The starting design is a nanobody against a bacterial YlxP-like protein, and it sits with its CDR3 loop alongside a target strand, paired backbone to backbone. All structures and binding outcomes here come from computation rather than experiment.

Target sequence: MKNNTCIIGSLVFEIEIPDAFSLKEKRRVLNSLKTKIKNKFNVSISEIGEKDIWNRSVLAVVTVSDSRNFVDEILQKVVNFFENFAYINILSIREEIL

Starting nanobody: QVQLQESGGGLVQAGSSLRLACAATGSVSRIDSMGWYRQAPGKQRGMVAIISSDGSTDYADSVKGRFTISRDNAKNTVYLQMNSLKPEDTATYYCHAKIEYYEDGILIRLYYWGQGTQVTVSS

The two are predicted to dock like this:
Amino acid sequence: MKNNTCIIGSLVFEIEIPDAFSLKEKRRVLNSLKTKIKNKFNVSISEIGEKDIWNRSVLAVVTVSDSRNFVDEILQKVVNFFENFAYINILSIREEIL
Amino acid sequence: QVQLQESGGGLVQAGSSLRLACAATGSVSRIDSMGWYRQAPGKQRGMVAIISSDGSTDYADSVKGRFTISRDNAKNTVYLQMNSLKPEDTATYYCHAKIEYYEDGILIRLYYWGQGTQVTVSS
């Protein structure tokens, strides 16, 4: 059986939404972010924590490829996008490539 | 933990200078870089200037030659000297600090932000 290369890249963002004062306001910000990420990058994105806290969120982003260089590039571009996205402050990022 | 306090913002006329300061407290020896981002209403937040712990600097193209970032290690304070200010420099300026390290093969980035100081440049 051939050994197929499968490189998985993941990011887990802990973020703050300082100007959100309701879950509705938080979801508007997160939906905008998720939509822009999905339109610009070939990744999966989901809120995985702090769902009931209106000024915080934990978001996971995952991509897969047969190329480590491609995964590295996509993860870096996603991090840059988050760093420049209005209305959020990044608190931490955990980055892993498997 | 790192706490950041900005100062030095204000209202000035085009062509003027301002100097922003950002004092860091807490785990300051672990900081890998500090600097400034800015955000005008309705615009994306953007990097302005970053100074790394080794002293290297990076600037946005729009401020090169006009702005200078520096660090006073004794006070754990970074400064942004802003010369030849233009109306398009009007924004809230945020101090930023980053700690970056590996834990069990995982790259961890910790970000710290100040509350922001307003800079308004009138024509």

Numbering is sequential along each chain rather than following an antibody scheme. Binder Leu107, Arg109 and Tyr111 make backbone hydrogen bonds with target Glu95, Ile93 and Leu91, respectively. Arg109 also forms a salt bridge with Glu95, while Tyr111 reaches Glu83 on a target helix. Binder Ile106 and Ile108 rest against target Arg94, with Ile106 also touching Glu96. From the framework, Arg45 hydrogen-bonds to target Asn89, and Trp113 to the backbone of target Ile90.

Each variant is built on the running best and compared with it. All mutations are in the binder, and in CDR3 unless noted.

## Variant 1: Ile108Trp and Tyr111Trp

Ile108 lies against target Arg94, while Tyr111 hydrogen-bonds to target Glu83 and packs against Glu83, Ile90, Leu91 and Ile93. With tryptophan at both positions, the predicted interaction loses much of its strength. No reliable pose emerges. Two bulky rings may be hard to accommodate, but their effects cannot be separated.

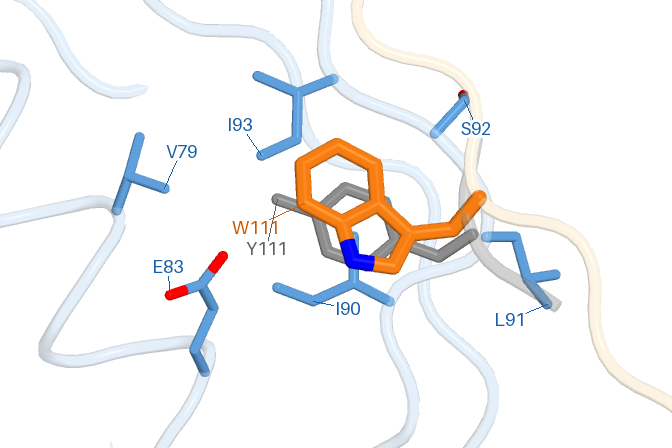
Tyr111Trp near target Glu83, Ile90, Leu91 and Ile93, with the old side chain gray, the new one orange and target residues blue. Each close-up shows one of several predicted models, with close polar atoms joined by dashes; some don't hold up in repeat predictions, and the text doesn't count them.

## Variant 2: Arg109Gln and Leu110Phe

Arg109 packs against target Ile93 and pairs its charge with Glu95, whereas Leu110 only grazes target Leu91 and Ser92. These mutations send predicted binding sharply down, and the binder cannot be placed with confidence. Neutral glutamine cannot form the salt bridge, a plausible cause, though the phenylalanine may contribute.

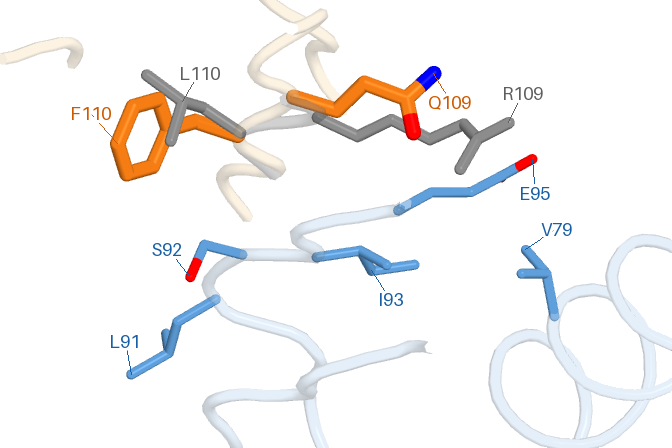
Arg109Gln and Leu110Phe laid onto the earlier pose, near target Leu91, Ser92, Ile93 and Glu95.

## Variant 3: Ile108Phe and Tyr111Leu

Ile108 touches target Arg94, and Tyr111 links the target strand to Glu83 on the helix. This pair hurts predicted binding. The pose shifts, with Phe108 still on Arg94 and Leu111 keeping target Ile90, Ile93 and the backbone bond to Leu91. Leucine has no hydroxyl and loses Glu83, which may account for part of the decline.

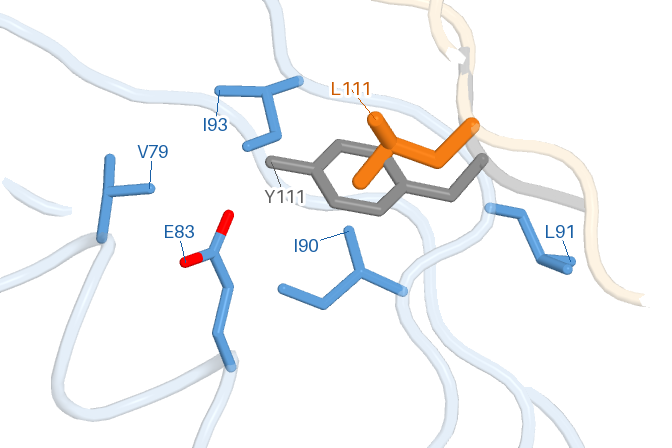
Tyr111Leu among target Val79, Glu83, Ile90, Leu91 and Ile93.

## Variant 4: Met34Ile and Leu107Phe

Met34, in CDR1, has no lasting target contact, while Leu107 packs against target Glu95 and bonds to its backbone. The model estimates that these mutations boost binding, and the variant becomes the running best. Phe107 keeps both contacts, Ile34 stays off the target, and binder Arg109 gains packing against target Val79. The ring may cover the glutamate's carbon chain better, or Ile34 may steady the nanobody, so neither takes sole credit.

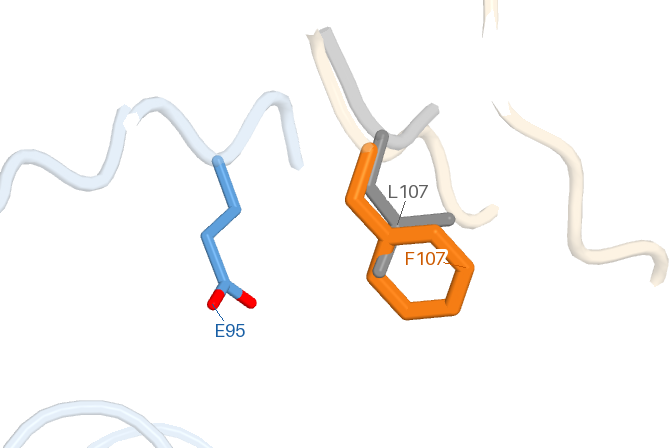
Leu107Phe beside target Glu95.

## Variant 5: Leu110Glu

Leu110 only brushes target Leu91 and Ser92. With glutamate there, the binder is predicted to hold the target more tightly, and the mutation is carried forward. Glu110 is just as peripheral, while binder Tyr111 and Trp113 lose packing against target Leu91 and Asn89, respectively. The contacts do not explain the gain, though a charged side chain may suit a position with little to bury.

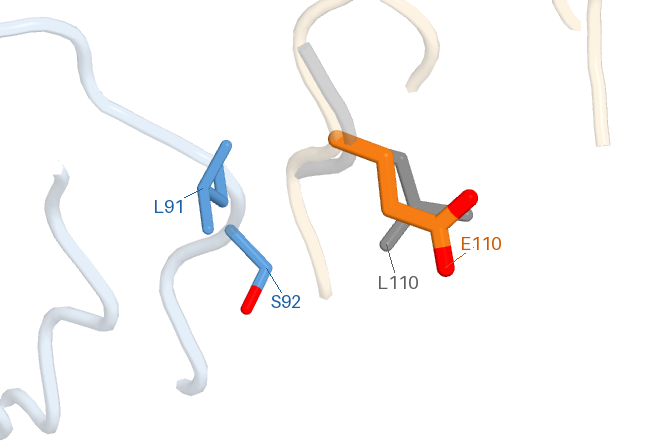
Leu110Glu beside target Leu91 and Ser92.

## Variant 6: Tyr111Leu

Tyr111 hydrogen-bonds to target Glu83, packs against Glu83, Ile90 and Ile93, and pairs with the Leu91 backbone. Once leucine alone replaces it, expected affinity is lower. The binder takes a different pose, with Leu111 packing against Ile93 and bonding to its backbone, two residues along the strand. Tyrosine's reach to the helix probably helps fix the register, meaning which residues pair across the two strands.

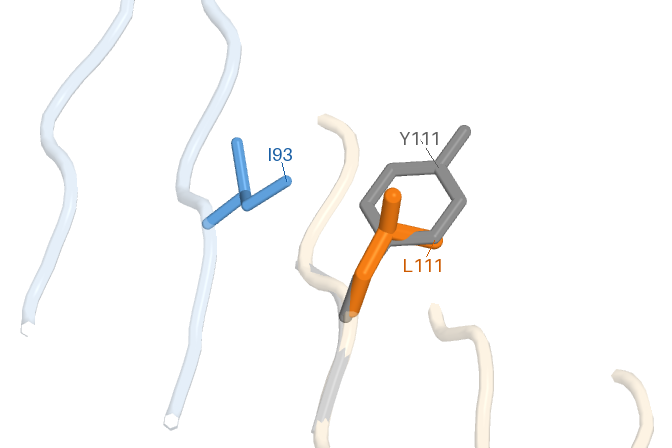
Tyr111Leu near target Ile93, with the old binder laid onto the new pose.

## Variant 7: Arg109His

Arg109 lies against target Val79 and Ile93 and forms the salt bridge with Glu95. The histidine variant's modelled interaction is far weaker than the running best's. His109 keeps Ile93 but loses Val79 and offers Glu95 only a hydrogen bond. Binder Tyr111 and Trp113 regain their packing on target Leu91 and Asn89 without making up the loss. Arginine's length and positive charge both seem to matter, as histidine is shorter and mostly neutral.

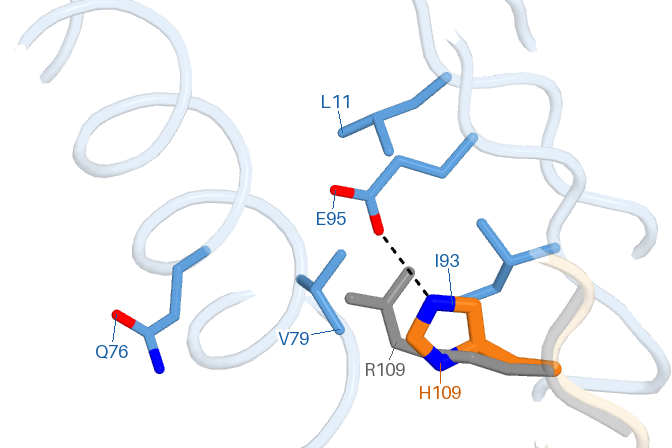
Arg109His among target Val79, Ile93 and Glu95.

## Variant 8: Phe107Lys and Glu110His

Phe107 rests on target Glu95, and Glu110 skims target Leu91 and Ser92. With these mutations, predicted binding goes down. Both new residues keep the old contacts, and binder Tyr111 again packs against Leu91, but Lys107 makes no salt bridge with Glu95. The contacts leave the drop unexplained, although both mutations alter positions changed in earlier gains.

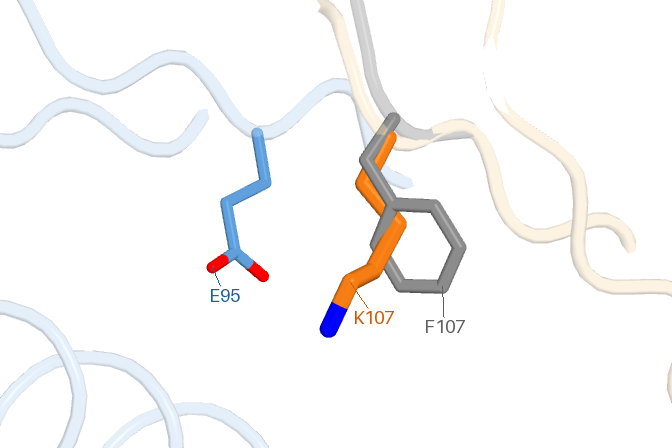
Phe107Lys beside target Glu95.

## Variant 9: Phe107Leu and Arg109His

Phe107 pairs with the backbone of target Glu95, and Arg109 with that of Ile93 while bridging to the Glu95 side chain. The combination badly hurts computed binding. The pose slides so that His109 takes over the Glu95 backbone bond and Leu107 hardly reaches that residue. Binder Glu103 gains a salt bridge with target Arg94, which apparently cannot compensate for losing the arginine.

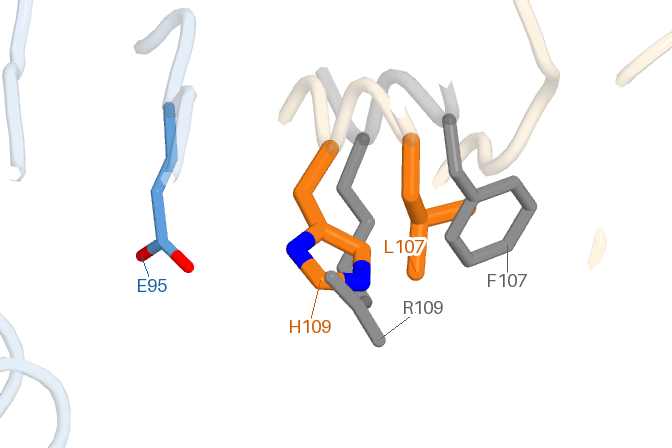
Arg109His and Phe107Leu near target Glu95, with the old binder laid onto the new pose.

## Variant 10: Ile108Met and Arg109Tyr

Ile108 now only grazes target Ile93 and Arg94, while Arg109 spans target Val79, Ile93 and Glu95. The model estimates that this pair greatly diminishes binding, and it finds no dependable pose. Tyrosine offers bulk without positive charge, which fits the earlier losses at 109, though methionine's share is unknown.

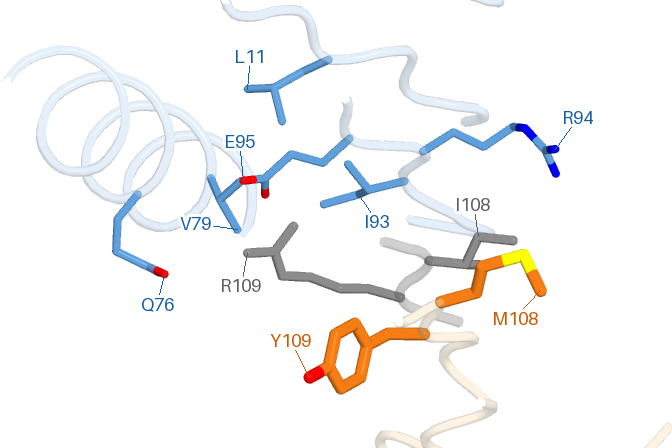
Arg109Tyr and Ile108Met laid onto the earlier pose, near target Val79, Ile93, Arg94 and Glu95.

## Variant 11: Gly105Tyr and Ile108Glu

Gly105 lightly touches target Glu95, as Ile108 does target Ile93 and Arg94. With both replaced, the binder is predicted to bind far more loosely. Yet Glu108 packs against Arg94 and forms a salt bridge with it, Tyr105 brushes target Glu95 and Glu96, and binder Tyr111 regains packing on target Leu91. These contacts do not explain the loss. The loop may need glycine's flexibility, or the strand may prefer isoleucine.

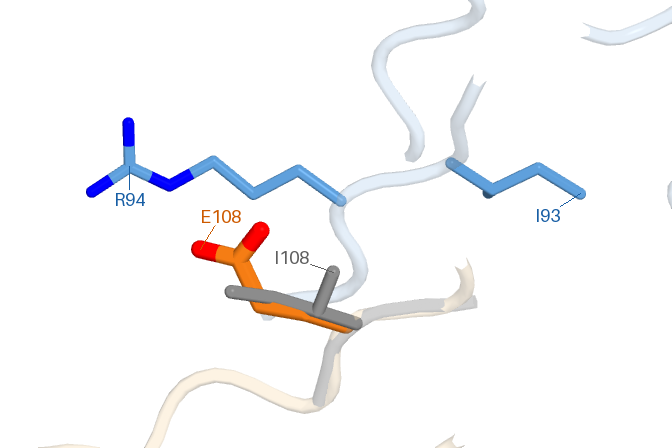
Ile108Glu beside target Ile93 and Arg94.

## Variant 12: Arg109Ile and Tyr111Ser

Arg109 and Tyr111 both pack against target Ile93, and they engage target Glu95 and Glu83, respectively. Once these mutations are in the sequence, expected affinity is much lower. In a different pose, Ile109 pairs with the Glu95 backbone and Ser111 with that of Ile93. The short side chains lose the salt bridge and both helix contacts, probably leaving little to hold the original register.

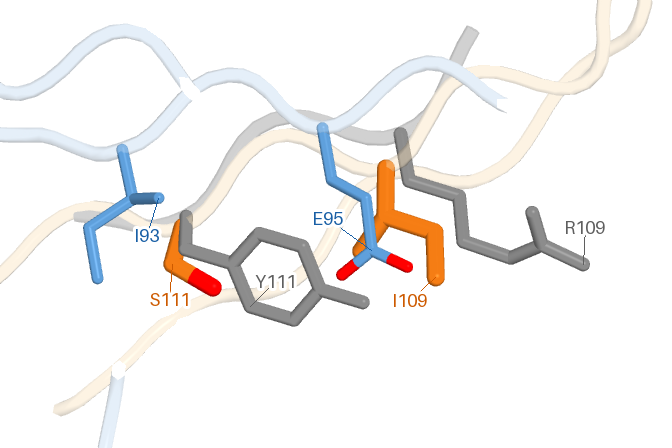
Arg109Ile and Tyr111Ser near target Ile93 and Glu95, with the old binder laid onto the new pose.

## Variant 13: Lys98Pro and Ile108Thr

In the running best, Lys98 forms a salt bridge with target Glu83, and Ile108 has only light contact with target Ile93 and Arg94. The variant's predicted interaction is far weaker, with no trustworthy pose. Proline removes the charge and constrains the backbone at the base of CDR3, both plausible costs, but threonine is not tested separately.

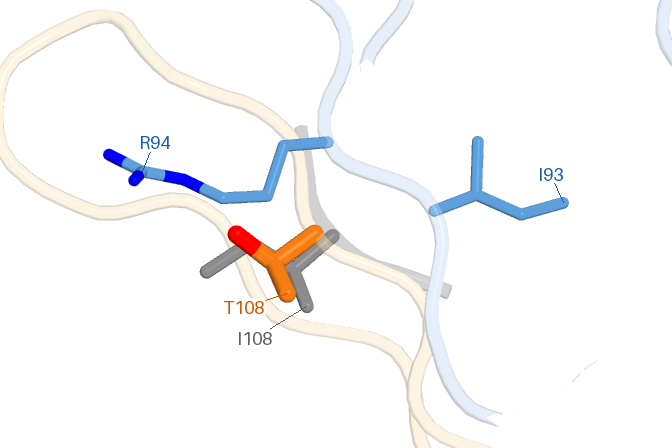
Ile108Thr beside target Ile93 and Arg94.

## Variant 14: Phe107Ile and Arg109Tyr

Phe107 packs against target Glu95, and Arg109 supplies that glutamate's charge partner. These mutations take modelled binding steeply down. The pose shifts, with Ile107 bonding to the backbone of target Ile97 and Tyr109 to that of Glu95. This two-residue slip again suggests that arginine helps hold the register, although both mutations may contribute.

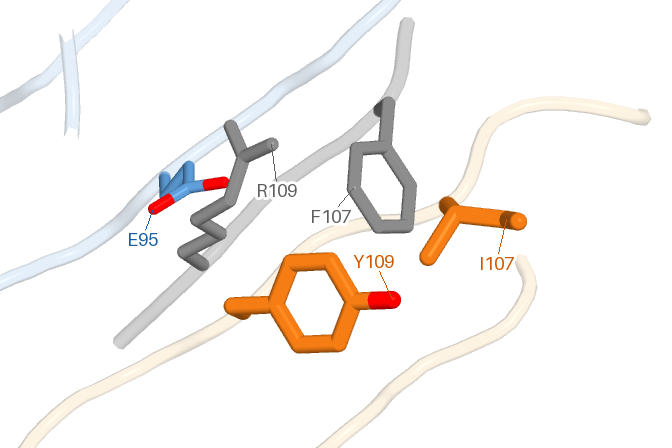
Arg109Tyr and Phe107Ile near target Glu95, with the old binder laid onto the new pose.

## Variant 15: Asp32Ser and Ile99Leu

Neither Asp32, in CDR1, nor Ile99 has a persistent target contact. Together the mutations help predicted binding, and both join the running best. Ser32 and Leu99 also stay off the target, so contacts offer no explanation. An indirect effect on loop shape is possible, from either mutation or both.

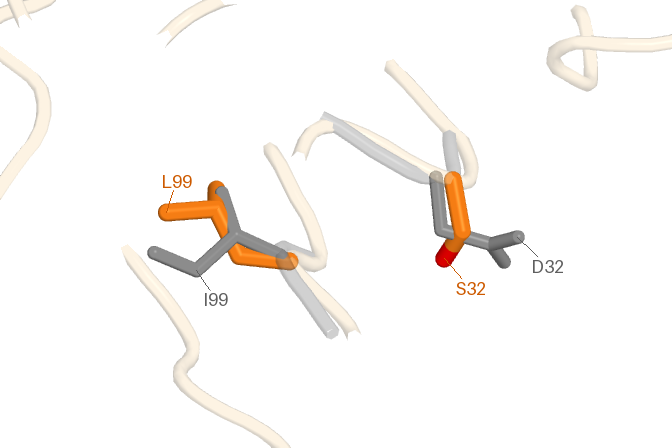
Asp32Ser and Ile99Leu, with no target residue close enough to be drawn.

## Variant 16: Tyr102Asp and Phe107Leu

Tyr102 makes no consistent target contact, while Phe107 packs against target Glu95 and bonds to its backbone. The model estimates that this pair diminishes binding. Leu107 keeps both contacts and Asp102 makes none, so the cause is unclear. The result fits a preference for phenylalanine at 107, but aspartate could equally disturb the loop.

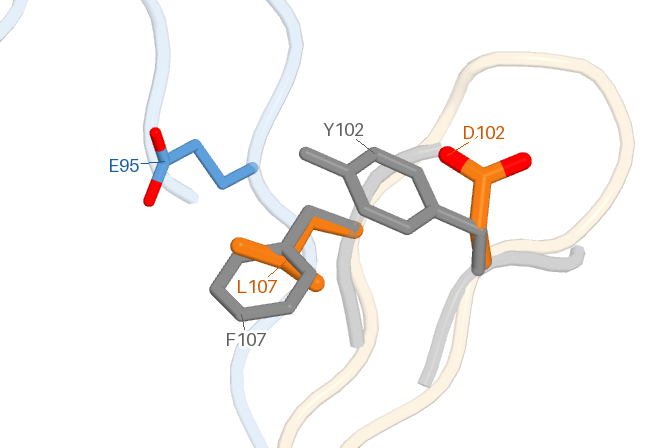
Phe107Leu and Tyr102Asp, with target Glu95.

## Variant 17: Arg109Leu and Tyr111Phe

Arg109 makes the salt bridge to target Glu95, and Tyr111 the hydrogen bond to target Glu83. With both mutated, the binder is expected to hold the target much more loosely, and no pose is convincing. The replacements keep hydrophobic bulk but lack the polar tips, suggesting that packing alone is not enough.

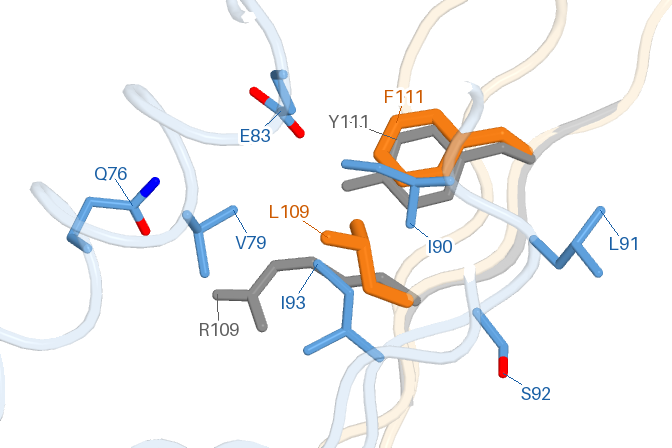
Arg109Leu and Tyr111Phe laid onto the earlier pose, near target Val79, Glu83, Ile90 and Ile93.

## Variant 18: Tyr111His

Tyr111 lies against target Ile90 and Ile93 while hydrogen-bonding to Glu83. Once histidine takes its place, predicted affinity is far lower. The binder adopts another pose, where His111 packs against Ile93 and pairs with its backbone, as leucine did on its own. The smaller, more polar ring probably cannot both cover the isoleucines and reach the glutamate.

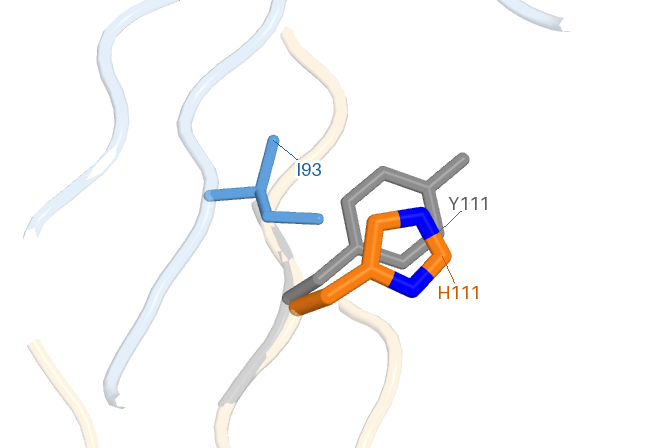
Tyr111His near target Ile93, with the old binder laid onto the new pose.

## Variant 19: Phe107Tyr and Tyr111Trp

Phe107 pairs with the backbone of target Glu95, and Tyr111 with that of Leu91 while also engaging Glu83. This variant's computed interaction loses a great deal of strength. In a different pose, Tyr107 pairs with target Ile97, and Trp111 pairs with Ile93 and packs against Ile93 and Glu95. Aromatic character alone seems insufficient at 111, though the mutation at 107 may share the blame.

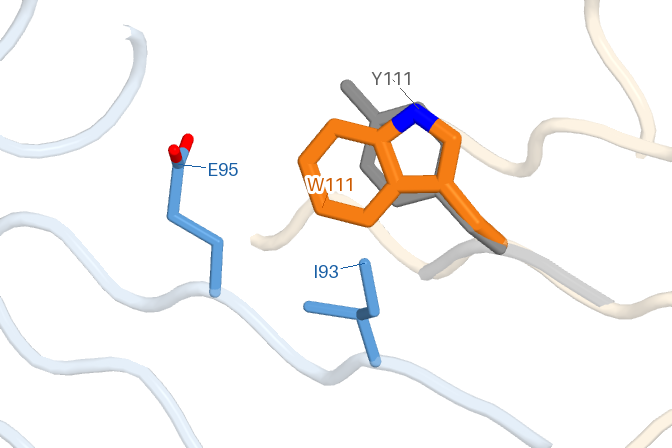
Tyr111Trp near target Ile93 and Glu95, with the old binder laid onto the new pose.

## What the target wants

The best design overall is variant 15, carrying Asp32Ser, Met34Ile, Ile99Leu, Leu107Phe and Leu110Glu. It is predicted to bind far better than the starting design, with a confidently modelled interface.

Final nanobody: QVQLQESGGGLVQAGSSLRLACAATGSVSRISSIGWYRQAPGKQRGMVAIISSDGSTDYADSVKGRFTISRDNAKNTVYLQMNSLKPEDTATYYCHAKLEYYEDGIFIREYYWGQGTQVTVSS

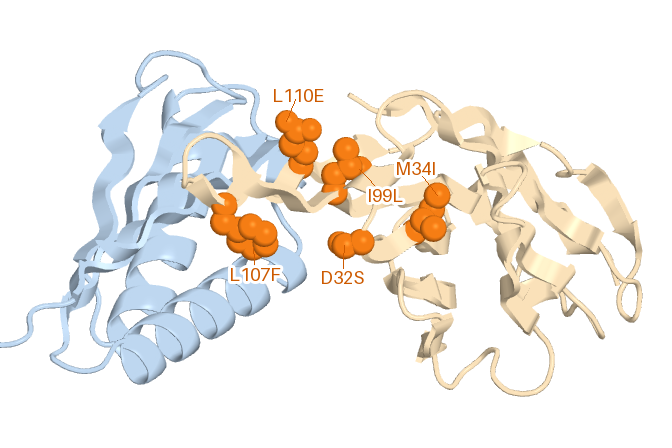
The whole final complex, with the target pale blue, the binder pale orange and the side chains that differ from the start as orange spheres.

The predictions favor a CDR3 strand whose positions 107, 109 and 111 pair with target Glu95, Ile93 and Leu91. Position 109 wants arginine, long enough to pack against target Val79 and Ile93 and charged to meet Glu95. Position 111 wants tyrosine, with a ring for target Ile90 and Ile93 and a hydroxyl for Glu83. Every variant replacing either residue fares worse, including those with a single mutation.

Phenylalanine at 107 and isoleucine at 108 are reasonable choices, though neither is tested alone, and glutamate is favored over leucine at the peripheral position 110. Supporting contacts come from binder Lys98 to target Glu83, binder Arg45 to target Asn89, and binder Ile106 to target Arg94 and Glu96.

The predictions argue against letting the strand slip by two residues, and against treating a new salt bridge to target Arg94 as progress in itself. They also warrant caution with binder Lys98 and Gly105, each replaced only in a pair with a large predicted loss. The gains all come from variants that keep Arg109 and Tyr111 and change the residues around them or away from the interface.